The starting design was a 63-residue helical minibinder that lay with its first two helices against the alkyl hydroperoxide reductase AhpD of Corynebacterium kroppenstedtii. All structures and binding effects here were computed, not measured.

Target: MALDNLKEGLPEYAKDLKLNLGTLSRSTELSEQQLWGTFLATAAATRNDTIISEIAEEASQHLSDEYVNAAYGAASIMAMNNVAYRAKSFLGSDYAQVRMGLRMNIINKSGIDKVDFELMALAVSTINGCHDCTKAHEKTVTSEGLTKEQVFEAVKIAATIQGVAQAIQIEAAR

Starting binder: QYKNFQYEMDIMFSAVEDMADEGRSGRERAQKVYDFYMKNRDDLSEDQVEQLFAEIREALAEQ

Here is the predicted structure of the unmutated complex.
Amino acid sequence: MALDNLKEGLPEYAKDLKLNLGTLSRSTELSEQQLWGTFLATAAATRNDTIISEIAEEASQHLSDEYVNAAYGAASIMAMNNVAYRAKSFLGSDYAQVRMGLRMNIINKSGIDKVDFELMALAVSTINGCHDCTKAHEKTVTSEGLTKEQVFEAVKIAATIQGVAQAIQIEAAR
Amino acid sequence: QYKNFQYEMDIMFSAVEDMADEGRSGRERAQKVYDFYMKNRDDLSEDQVEQLFAEIREALAEQ
């Protein structure tokens, strides 16, 4: 299936990433919806067409339509928010009183469990390198009962997916 | 720190434009809570910010 094709297509130098992908896909730290939602949202965040399509094919066998939509929504809205809040951080306190003024309602109206959307948003934020968004989403999910181990499982998925997408892109260019 | 609360407050406040489009009654109240937060955020305790979160959630739930 999709993950088998993805793993078999990875070059020898990506062996560790292939093994990590396999291990994480069997993880029990997260619910099935959390696990595959995070895989899909982080795949979308890489902007690599191949990993998006391969992960989506597998994830759709595990996710409701609502969770698939939410994963894409998380990748998209956090692509915006990670730019905006990183920029505010770079600009500093002189901009603290400037209102954000961007619509981001999907974060509270995702159609799925809010904690699960926030976990996807956290994982996407780590790929996009947004310190403030990562911390804010972590605060929300841990205040709702997720453990640090569960949060970091989502981070491991994000990190592994980013590495896999990099290897795929390299092979496509060779 | 108020930076951690800013994003969370912005997320909650982002529904205000939808409220205006839908003609819902809580918009003015939500706006006042957000304006108060923006004006006073350097001086707010964590407990005070949580009270503002509760207030803005209530306003967002109004019909």
């Amino acid at each position: 299936m999709a993950l088998d094709n993805l793993k078999e297509g990875l070059p020898e130098y990506a062996k560790d990433l292939k093994l990590n992908l396999g291990t994480l896909s069997r993880s029990t730290e997260l619910s099935e919806q959390q696990l595959w939602g995070t895989f899909l949202a982080t795949a979308a965040a890489t902007r690599n067409d191949t990993i998006i399509s391969e992960i989506a094919e597998e994830a759709s066998q595990h996710l409701s339509d609502e969770y698939v939509n939410a994963a894409y929504g998380a990748a998209s809205i956090m692509a915006m928010n990670n730019v905006a809040y990183r920029a505010k951080s770079f600009l500093g306190s002189d901009y603290a009183q400037v209102r954000m003024g961007l619509r981001m309602n999907i974060i509270n109206k995702s159609g799925i469990d809010k904690v699960d959307f926030e976990l996807m948003a956290l994982a996407v934020s780590t790929i996009n390198g947004c310190h403030d968004c990562t911390k804010a989403h972590e605060k929300t999910v841990t205040s709702e009962g997720l453990t640090k181990e569960q949060v970091f499982e989502a981070v491991k998925i994000a990190a592994t997916i980013q590495g896999v997408a990099q290897a795929i892109q390299i092979e496509a260019a060779r | 720190q108020y930076k951690n609360f800013q994003y969370e407050m912005d997320i909650m406040f982002s529904a205000v434009e939808d409220m205006a489009d839908e003609g819902r009654s809580g918009r003015e109240r939500a706006q006042k809570v957000y304006d108060f937060y923006m004006k006073n955020r350097d001086d707010l305790s964590e407990d005070q910010v949580e009270q503002l979160f509760a207030e803005i959630r209530e306003a967002l739930a109004e019909q």

On the binder's first helix, Tyr7 hydrogen-bonded to target Asn81 and His137, Ile11 rested on target Met104 and Ile107, and acidic side chains faced target Arg103. The second helix ran along target residues 96 to 99. Throughout, residues numbered above 63 are the target's, and the rest are the binder's.

The first variant put asparagine in place of Ser14, which touched Met104 and Asn105, and lysine in place of Glu55, which had no stable partner. The binder was predicted to hold the target about as well as before, so the baseline stayed. Asn14 bonded to the target backbone, but the pose shifted and Asp10 lost packing, perhaps cancelling the gain.

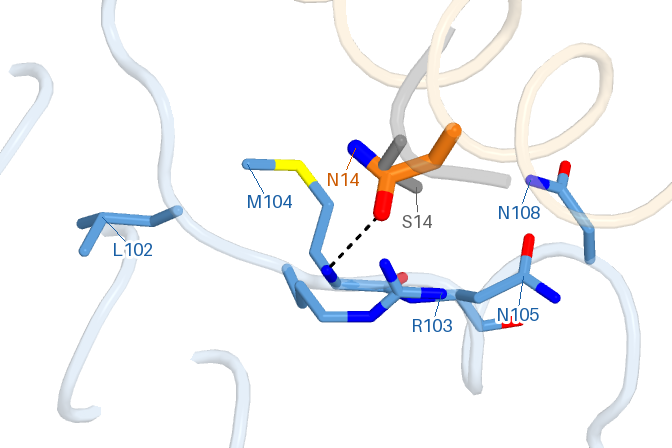
Asparagine in place of Ser14 near target Met104 and Asn105, with the old side chain gray, the new orange and the target blue. Dashes in these pictures mark polar contacts in a single prediction; the text follows the consensus of the predictions, so the two can differ.

Next came glutamate in place of Asn4, which grazed Lys135, and arginine in place of Glu8, which was salt-bridged to Lys139. The computed effect was slightly positive, and both were kept. Each new side chain packed against Ala136, which may have outweighed bringing Arg8 near the like charge of Lys139.

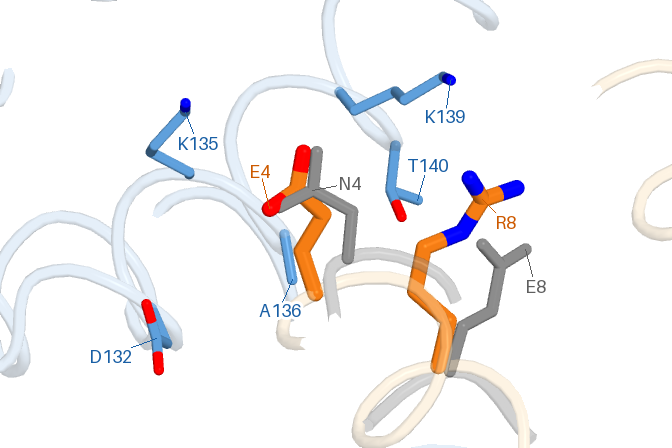
Glutamate and arginine in place of Asn4 and Glu8, near target Ala136 and Lys139.

Glycine then went in place of Lys3, which contacted Ser89 and Asp132, and alanine in place of Val16, outside the interface. Modelled engagement improved, making this the baseline. Gly3 only brushed Asp132, while Asp10 gained packing on Met104; these contacts did not readily explain the improvement.

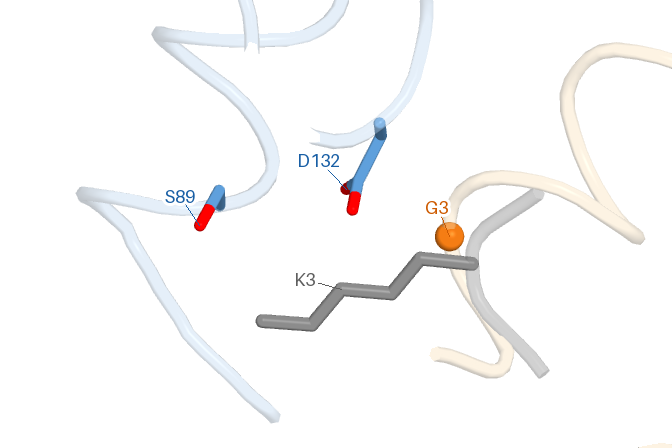
Glycine in place of Lys3, near target Ser89 and Asp132.

Proline in place of Arg8, which rested on Ala136, came with aspartate in place of Glu17, which skimmed Arg103. When these entered the baseline, predicted binding declined. Asp17 paired with Arg99, but the pose shifted and positions 4 and 8 lost Ala136. Proline plausibly disturbed the first helix.

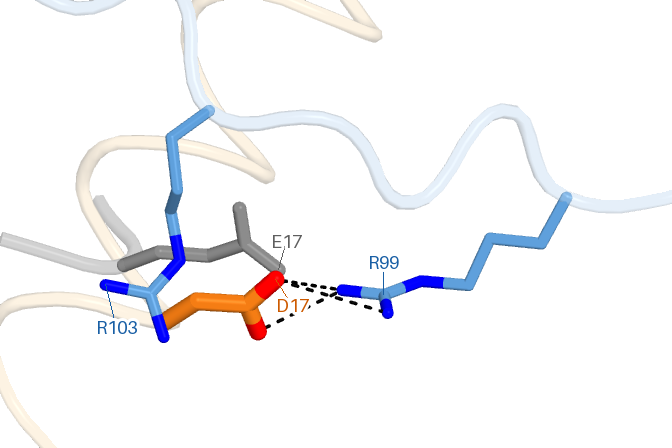
Aspartate in place of Glu17, near target Arg99 and Arg103.

Another variant had glycine in place of the noncontacting Ala20 and methionine in place of Arg41, which bonded to the Ala96 backbone. By the model's account, this likely diminished binding. Met41 kept the packing without the hydrogen bond, and glycine may have loosened the helix.

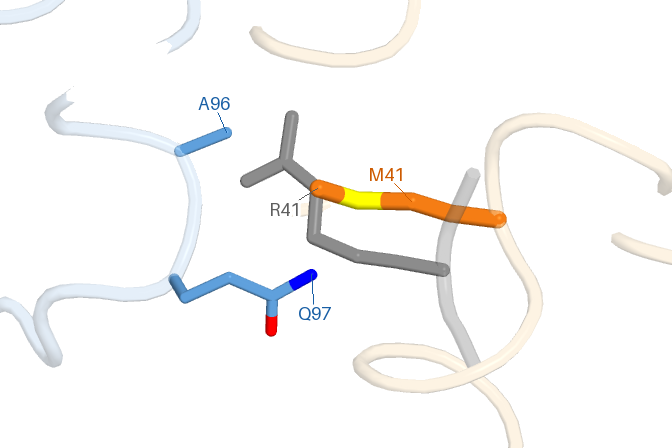
Methionine in place of Arg41, near target Ala96 and Gln97.

Tyrosines went in place of Gly3, beside Asp132, and Arg8, on Ala136, with glutamine in place of Tyr34, on Arg99, and tryptophan in place of Glu46, paired with Lys139. The prediction was a poorer hold. The new tyrosines both made contact, Tyr8 bonding to Ala136 and Thr140, but positions 34 and 46 lost their partners, possibly the greater cost.

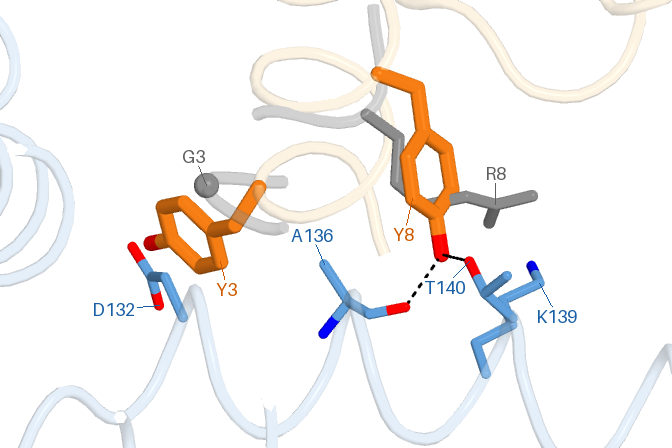
Tyrosines in place of Gly3 and Arg8, near target Asp132, Ala136 and Thr140.

Leucine in place of Arg41, the partner of Ala96, came with tyrosine, phenylalanine and arginine in place of Met12, Arg27 and Gln31, of which only Gln31 grazed the target. The predicted effect was neutral, and none was kept. Leu41 lay on Ala96 and Gln97, and new hydrogen bonds from Gln6 may have offset those lost on the second helix.

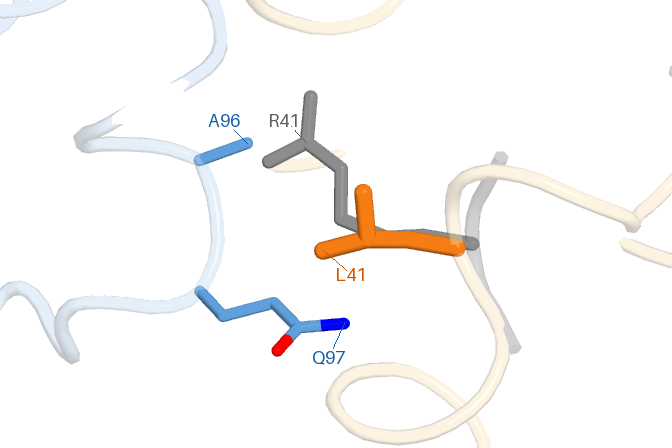
Leucine in place of Arg41, near target Ala96 and Gln97.

Methionine in place of Arg41, again at Ala96, was then paired with leucine in place of Asp42, which just reached Gln97. Computed engagement fell far below the baseline. Neither new residue held a steady contact, suggesting that this edge of the interface had come loose.

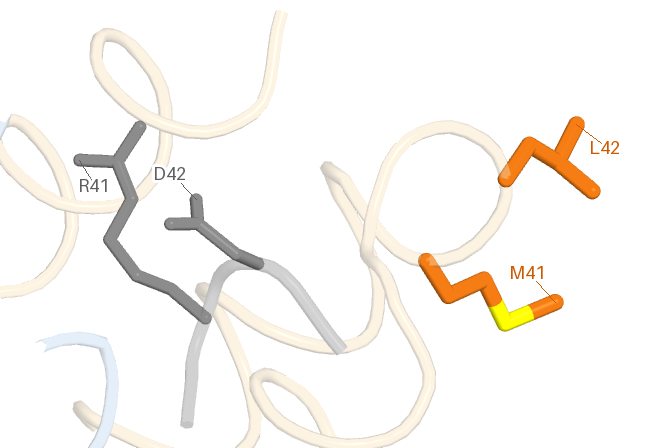
Methionine and leucine in place of Arg41 and Asp42, with the old binder superimposed on the new pose.

On the first helix, methionine went in place of Ile11, which packed against Ile107, and histidine in place of Ser14, which bonded to the Met104 and Asn105 backbone. With these introduced, predicted binding declined sharply. Both touched more of the target, but Asp10 and Asp18 lost packing, so the longer side chains may have displaced their neighbours.

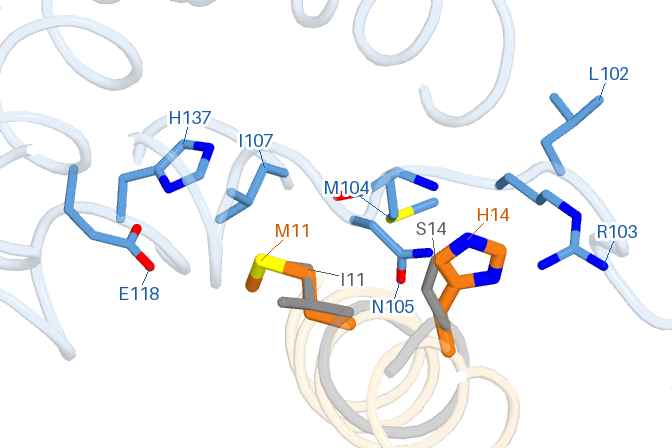
Methionine and histidine in place of Ile11 and Ser14, near target Met104, Asn105 and Ile107.

Tyrosine and alanine in place of the noncontacting Phe5 and Glu28 were combined with methionine and leucine in place of Arg41 and Asp42, beside Ala96 and Gln97. The model indicated that this likely enhanced binding, and all four were carried forward. Met41 and Leu42 now both lay against Gln97, and Gln6 bonded to Lys88. That pair alone had fared badly, so Tyr5, Ala28 or both presumably helped indirectly, since neither steadily touched the target.

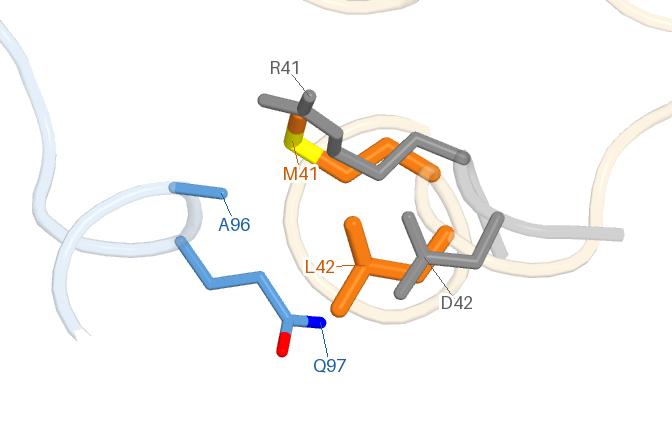
Methionine and leucine in place of Arg41 and Asp42, near target Ala96 and Gln97.

Arginine was tried in place of Gly3, which brushed Tyr85 and Asp132, with tyrosine in place of Asp10, which hydrogen-bonded to Tyr85. The binder was predicted to hold the target far less well. No reliable pose emerged, so crowding around Tyr85 was only a guess at the cause.

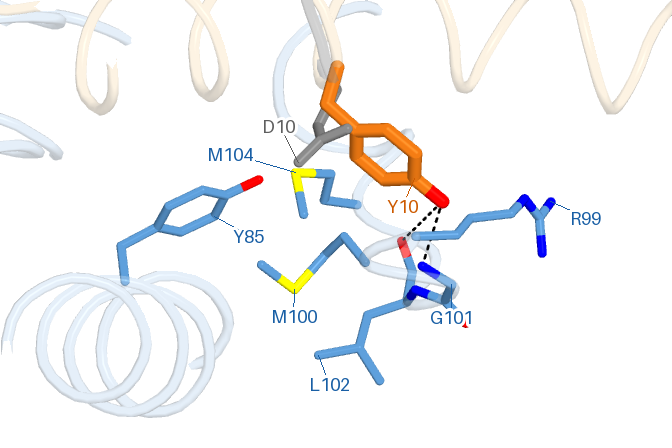
Tyrosine in place of Asp10, near target Tyr85 and Met104.

Glutamine went in place of Met38, which lay across Gln97 and Arg99, and serine in place of Met41, on Ala96 and Gln97. The modelled effect was neutral, leaving the baseline unchanged. Gln38 kept Arg99 and Ser41 scarcely reached Ala96, but Leu42 moved onto Ser93 and Ala96, perhaps compensating.

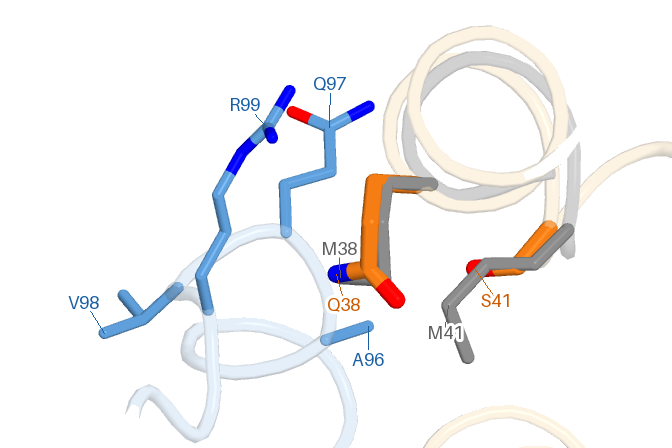
Glutamine and serine in place of Met38 and Met41, near target Ala96 to Arg99.

Tyrosine in place of Asp18, which paired with Arg103 and bonded to Asn105, accompanied glutamate in place of Met38, on Gln97 and Arg99. Predicted engagement was reduced. Glu38 gained a salt bridge to Arg99, but Tyr18 merely leaned on Asn105, and the lost polar contacts probably mattered more.

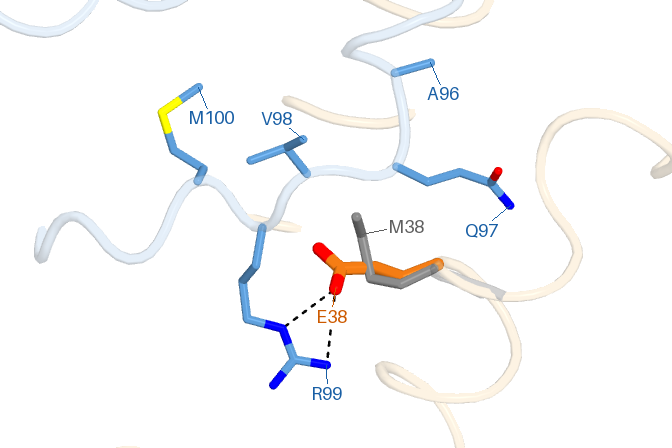
Glutamate in place of Met38, near target Gln97 and Arg99.

Then came tryptophan in place of Arg8, on Ala136, and leucine in place of Ile11, on Ile107. Once they were added, computed binding dropped steeply. Both packed more widely, yet position 11 lost its backbone bond to Asn108 and Tyr7 lost Met78, hinting at a less well seated helix.

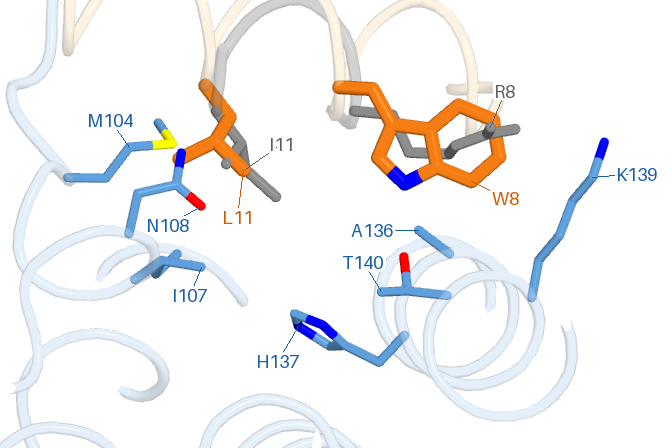
Tryptophan and leucine in place of Arg8 and Ile11, near target Ile107 and Ala136.

Valine, methionine, glutamine and asparagine went in place of Gln6, Asp10, Ser14 and Lys39, which hydrogen-bonded respectively to Lys88, Tyr85, the backbone around Met104, and Gln97. According to the model, this likely weakened binding. Gln14 and Asn39 retained backbone bonds, but Val6 and Met10 could not replace the polar side chains, and Asp18 lost its salt bridge; any of these losses could have contributed.

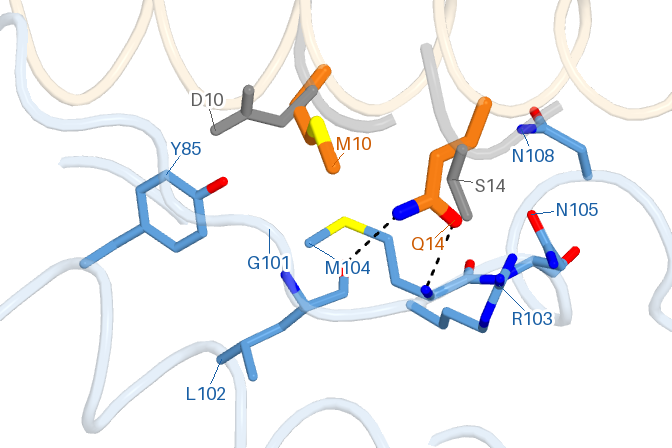
Methionine and glutamine in place of Asp10 and Ser14, near target Tyr85 and Met104.

Threonine in place of Tyr7, which nestled among Met78, Asn81, Tyr85, His137 and their neighbours, came with aspartate in place of Glu17, at the edge of Arg103. The predicted hold was weaker. Asp17 packed against Arg103, while Thr7 kept only Tyr85, Cys133 and Ala136, apparently too short to fill the pocket or reach its hydrogen-bonding partners.

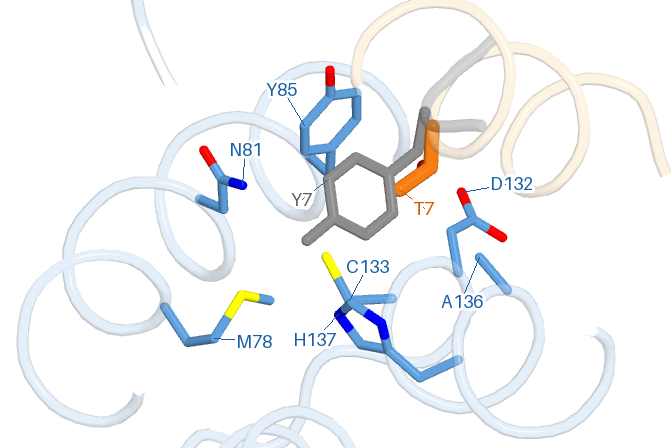
Threonine in place of Tyr7, near target Asn81, Tyr85 and His137.

The best design was thus the tenth variant, carrying the new residues Gly3, Glu4, Tyr5, Arg8, Ala16, Ala28, Met41 and Leu42. It was predicted to bind far better than the start, with moderate confidence in the modelled interface.

Final binder: QYGEYQYRMDIMFSAAEDMADEGRSGRARAQKVYDFYMKNMLDLSEDQVEQLFAEIREALAEQ

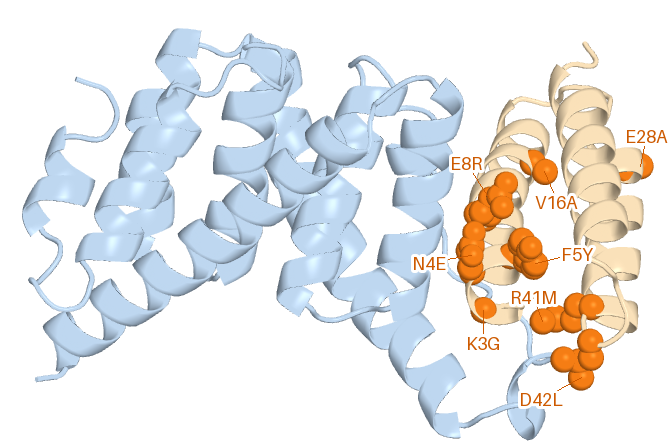
The final complex, with the target pale blue, the binder pale orange and the mutated side chains as orange spheres.

Against this target, the predictions favored a first helix with Tyr7 in the pocket by Asn81 and His137, Asp10 bonded to Tyr85, Ile11 on Ile107, a small polar residue at 14 against the Met104 and Asn105 backbone, and Asp18 paired with Arg103. Glycine at 3, with Glu4 and Arg8 over Ala136, suited the start of that helix. On the second helix, Tyr34 and Asp35 held Arg99, while hydrophobic residues at 41 and 42 covered Ala96 and Gln97, paying off only alongside Tyr5 and Ala28.

The predictions disfavored proline within the first helix, bulkier or reshaped side chains at 10 and 11, large rings at 8 and 14, and trading established polar contacts for extra packing. Because every variant combined mutations, these preferences for individual positions remained inferences.